Target, a bacterial adenine phosphoribosyltransferase: MDFDKIVGRVQDFPKKGILFYDLMPVFQDPVSFRALIAEMAKPYLSDSIKKVVGIEARGFILGAPIADRIGAGFVPVRKKGKLPGEVSSLSYQLEYGTDTIEVQAGAIKPGDKVLLVDDLLATGGTARAAIDLIKKQGGEVLCVSVAIELTGIGGRERVAPVPIKSILVYPA

Starting binder, a 73-residue minibinder: DAEADLRAADRYADLLLDAALLVSAAGLFSYSVSLDELANAVYSVLEEEFGVSPEEFDDLADAYLRVIERYRQ

The site combined a largely nonpolar surface, formed by target F13, P14, I18, F20, M24 and I61, with the basic residues K15, R58, K79 and R158. Target loops around T123 and I153 extended it. The binder met this site with three helices and the loop after its first helix. All structures and effects on binding described here were computed, not measured.

The first design changed L to E at position 16. It was predicted to be a far worse binder than the starting sequence, which served as the initial reference. Binder L16, in the first helix, had rested against target P14 and F20, whereas the variant could not be placed reliably on the target. Burying a carboxylate against these nonpolar rings would strip away its water without supplying a partner, a likely reason for the loss.

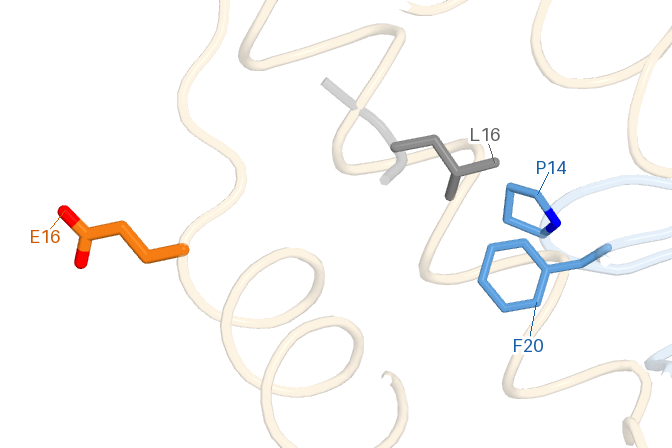
L to E at position 16 beside target P14 and F20, with the variant laid onto the earlier pose, the old side chain in gray, the new one in orange and target residues in blue. Dashes in these pictures mark polar contacts in a single prediction; the text follows the consensus of the predictions, so the two can differ.

Changing D to K at position 10 and I to F at position 68 brought a large predicted loss in complex formation. Binder D10 had made hydrogen bonds to target T123 and the backbone of G125, while I68, in the third helix, had touched target I153 and A172. No dependable pose emerged for the variant. Lysine cannot accept hydrogen bonds as aspartate does, and phenylalanine needs more room than isoleucine, so either change could have been responsible.

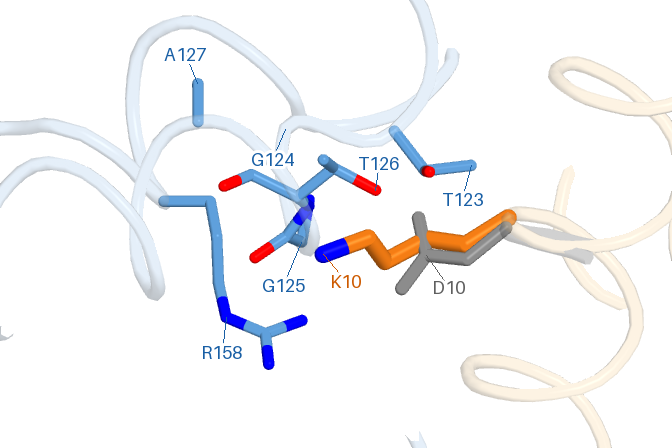
D to K at position 10 near target T123, G125 and R158, with the variant laid onto the earlier pose.

For L to V at position 35, the predicted outcome was a gain of affinity. Binder L35, in the second helix, had only grazed the target stretch from V10 to F13. The valine sat against V10 and F13, and binder L38 and A39 gained contacts with target V10 and P14, respectively. The shorter side chain probably allowed the helix to settle more closely onto this nonpolar patch. This design became the reference, and V35 was carried forward.

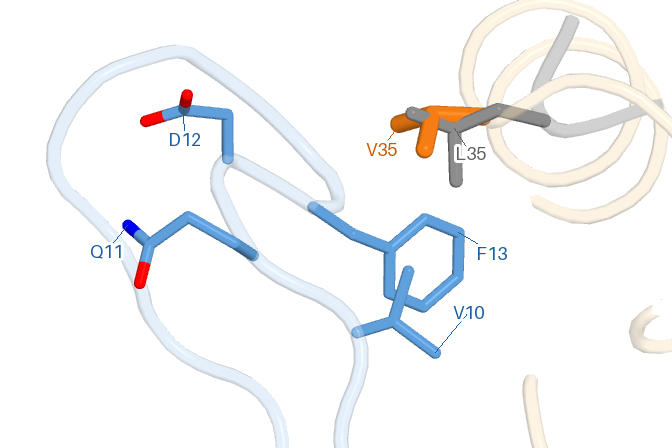
L to V at position 35, with target V10, Q11, D12 and F13.

The design with F to W at position 29 and L to P at position 65 was expected to bind far worse than the reference. Binder F29 had reached from its loop to target V10, F13 and F20, and L65 had lain against target I18. The variant's position on the target was uncertain. Tryptophan may have overfilled the space, while proline, which lacks a backbone NH, may have distorted the third helix. Their effects could not be separated.

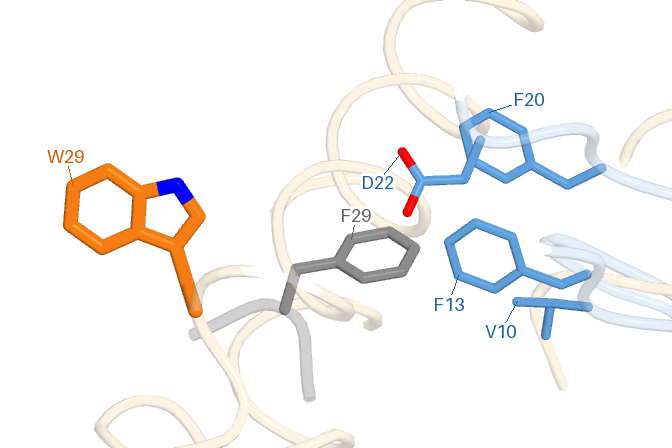
F to W at position 29 among target V10, F13, F20 and D22, with the variant laid onto the earlier pose.

The consequence of L to Y at position 38 with Y to Q at position 64 was a large modelled loss of binding. Binder Y38 kept the leucine's contacts with target V10 and F13 and reached F20 as well, but binder F29 lost its hold on those same residues. The new ring may thus have displaced an existing one. Binder Q64 still touched target I153, although with a smaller, more polar side chain that could also have contributed to the loss.

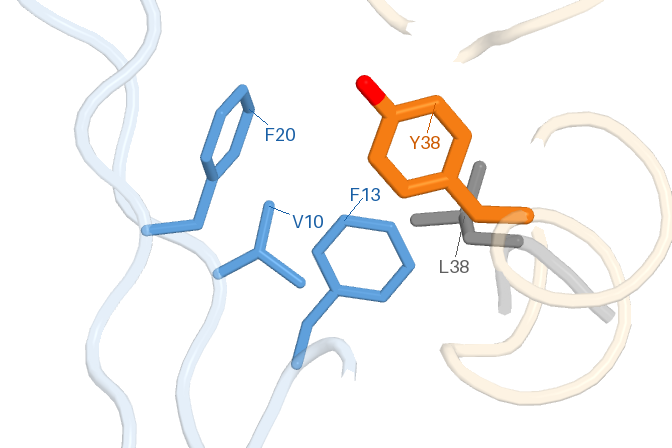
L to Y at position 38, with target V10, F13 and F20.

With V to I at position 42, predicted affinity was essentially unchanged. Both side chains leaned on target F13 from the second helix. Elsewhere, binder D10 gained a contact with target G125 and binder A8 lost one with target E95. The position apparently had room for an extra methylene group but little use for it, and the reference kept V42.

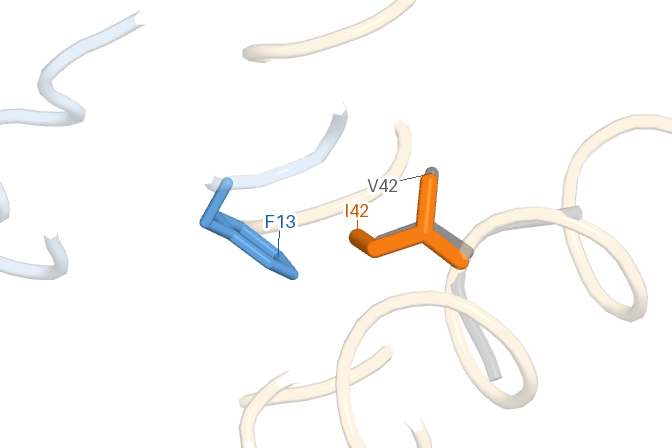
V to I at position 42, next to target F13.

The variant with L to F at position 21 was predicted to be about as good a binder as the reference. Like the leucine, binder F21 met target M24 and I61, and it also reached R58. However, binder L17 lost contact with target F20, and binder E56 with target Y96. These shifts may have offset whatever the larger ring added. L21 was retained.

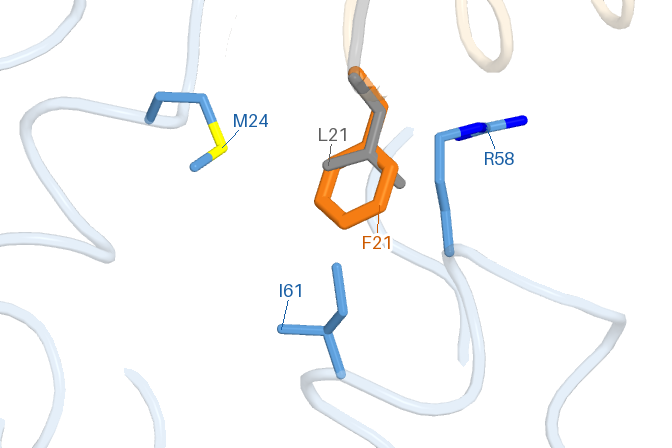
L to F at position 21, with target M24, R58 and I61.

Changing Y to R at position 64 and I to E at position 68 produced a large computed loss in complex formation. Both original binder residues had touched target I153, and neither replacement did: R64 merely brushed target A172, while E68 kept only the contact with A172. The salt bridge from binder D10 to target R158 also disappeared. Uncovering the nonpolar I153 was a plausible cost, though it could not be assigned to one change.

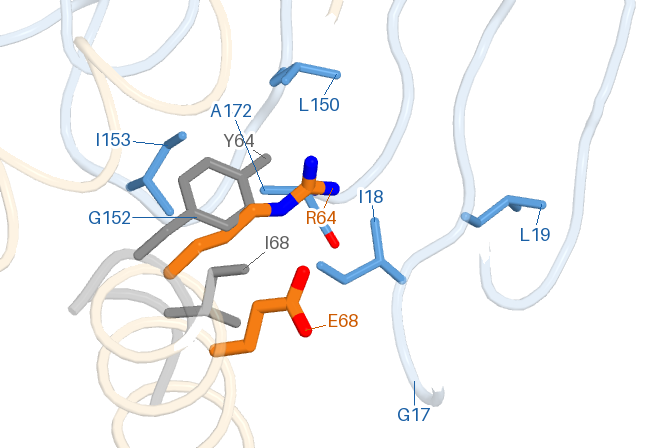
Y to R at position 64 and I to E at position 68, with target residues including I18, I153 and A172.

For A to P at position 8, the prediction was a large loss of affinity. Binder A8 had touched target E95, and the variant had no well-defined bound arrangement. Since that contact had also vanished in the I42 design with little effect, the more likely cause was proline disrupting the first helix close to binder D10.

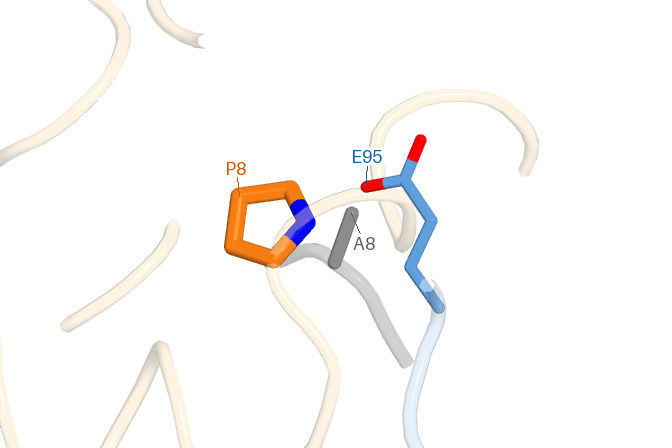
A to P at position 8 near target E95, with the variant laid onto the earlier pose.

Combining V to Y at position 35 with D to W at position 62 gave a design predicted to bind far worse than the reference. Binder Y35 formed hydrogen bonds to the backbone of target D12 and P14 and touched D12 and F13, but gave up V10. Binder F29 and A39 both lost contact with target F13. Meanwhile, the salt bridge from binder D62 to target K15 was gone, and W62 found no lasting partner. Crowding near F13, the missing charge pair, or both may have outweighed the new hydrogen bonds.

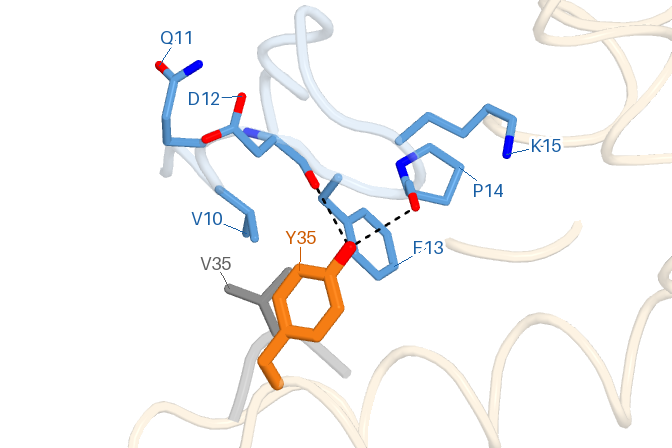
V to Y at position 35, along the target stretch from V10 to K15.

Together, E to D at position 56 and D to W at position 58 made no appreciable difference to modelled binding. Shortening binder residue 56 removed its contact with target Y96, while W58 lay against target K15, which the aspartate had scarcely reached. Binder Y43 gained a hydrogen bond to the backbone of target P14, but binder V35 lost target V10. Gains and losses appeared to balance, and neither change was kept.

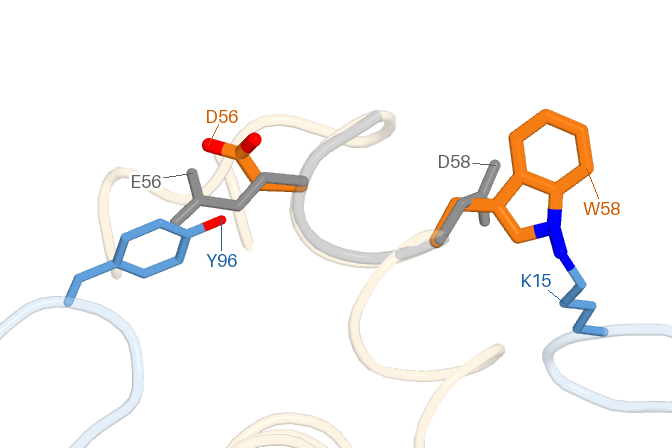
D to W at position 58 and E to D at position 56, with target K15 and Y96.

For R to V at position 11 with D to S at position 59, the predicted outcome was a large loss of affinity. Binder R11 had only skimmed target L94 and Y96, and binder D59 had been just as marginal at Y96. V11 remained at the fringe of Y96, and S59 made no persistent contact. Binder R7 also lost target Q93 and L94, and binder E56 lost Y96. The weak direct contacts did not explain so large an effect, although valine and serine are relatively poor helix formers.

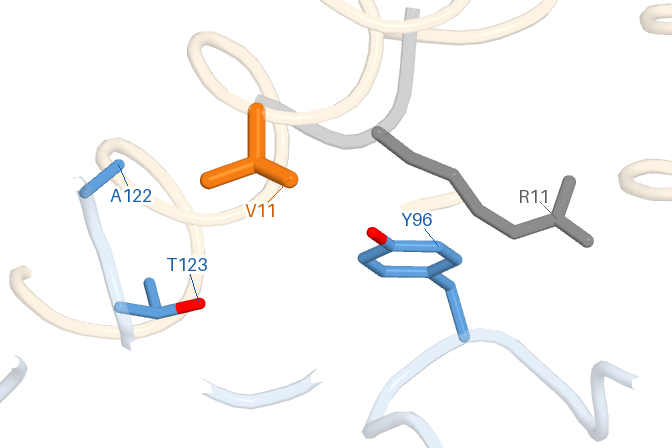
R to V at position 11 near target Y96, A122 and T123, with the old binder laid onto the new pose.

The design with L to G at position 17 and I to R at position 68 was predicted to be a better binder than the reference. Binder L17 had touched target F20, R58 and L120; the glycine gave these up but made a backbone hydrogen bond to R58. Binder R68 preserved the contacts with target I153 and A172 and added a hydrogen bond to the backbone of target G17. Binder L21, Y31 and Y64 gained contacts with target R58, D22 and T123, respectively, although binder D14 lost its salt bridge to R58.

Removing the leucine may have made room for target R58, while arginine offered both a nonpolar stem and a hydrogen-bonding tip. Neither change was tested alone, so the credit belonged to the pair. Both joined V35 in the new reference.

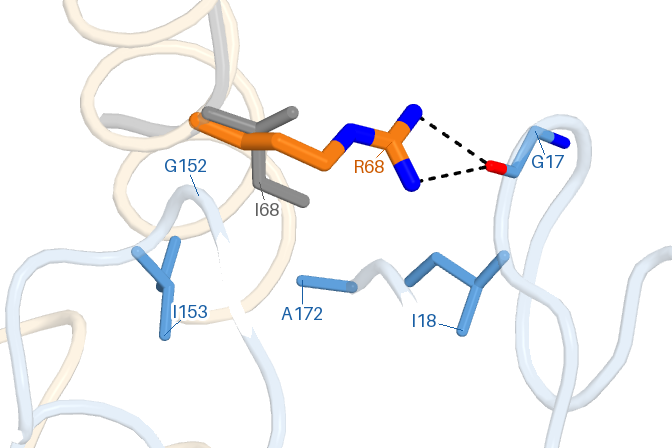
I to R at position 68, with target G17, I18, I153 and A172.

Introducing A to M at position 9 and L to F at position 65 led to a large predicted loss in complex formation. Both binder residues gained contact: M9 pressed against target T123, which alanine had hardly reached, and F65 touched target G17 as well as I18. Yet binder G17 and L21 lost their interactions with target R58, and binder L6 lost target R158, even as the D14 salt bridge to R58 returned. The added bulk may have shifted the first helix out of its favored position.

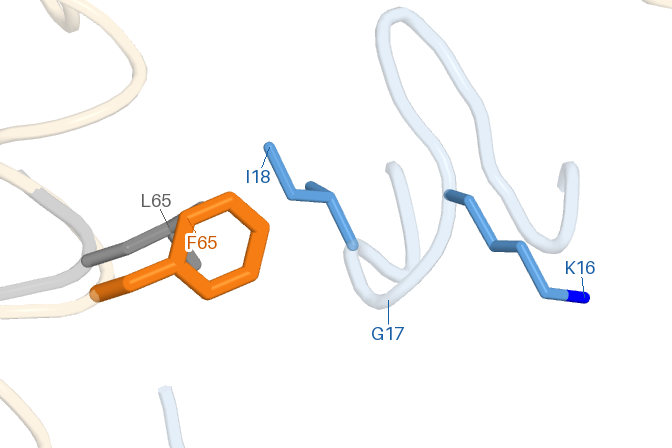
L to F at position 65, with target K16, G17 and I18.

With F to L at position 29 and D to Y at position 58, predicted affinity fell sharply. Binder L29 no longer met target V10, F13 or F20 and only grazed D22. Binder Y58 lay against target K15 in place of the earlier backbone hydrogen bond. Because an aromatic residue at position 58 had been tolerated in another background, removal of the F29 ring was the likelier cause, though this was not isolated.

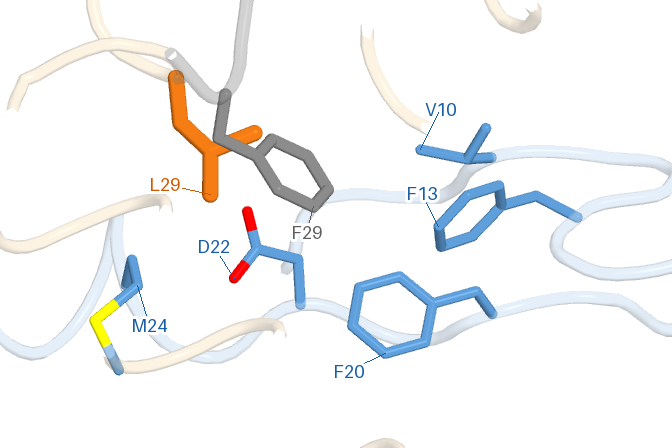
F to L at position 29, with target V10, F13, F20, D22 and M24.

The best design overall therefore carried L to G at position 17, L to V at position 35 and I to R at position 68. It had a confidently modelled interface and was predicted to bind far better than the starting sequence.

Final binder: DAEADLRAADRYADLLGDAALLVSAAGLFSYSVSVDELANAVYSVLEEEFGVSPEEFDDLADAYLRVRERYRQ

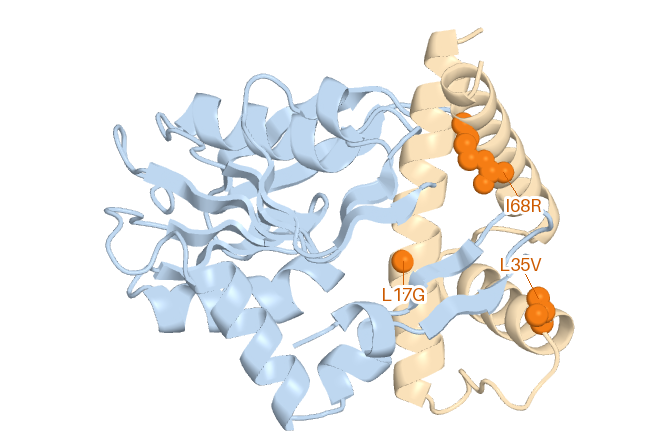
The whole final complex, with the target in pale blue, the binder in pale orange and the side chains that differ from the start as orange spheres.

For this target, the predictions favored closely fitted nonpolar side chains over V10, F13, P14 and F20. In the binder, these were leucine at 16 and 38, phenylalanine at 29, a compact valine at 35, and valine or isoleucine at 42. Leucine or phenylalanine at binder position 21 suited target M24 and I61, while binder Y64, L65 and Y71 covered target I18 and the loop around I153.

The favored polar contacts came from binder D10 at target T123, G125 and R158, and from binder D14, D18 and D62 paired with target K79, R58 and K15, respectively. Glycine at binder position 17 together with arginine at 68 added hydrogen bonds while keeping target I153 covered. The predictions argued against a charge at binder position 16 and proline within the helices. With less certainty, because the changes came in pairs, they also disfavored replacing binder F29, removing the acids at 10 or 62, uncovering target I153, and adding bulky rings at binder positions 35, 38 or 65.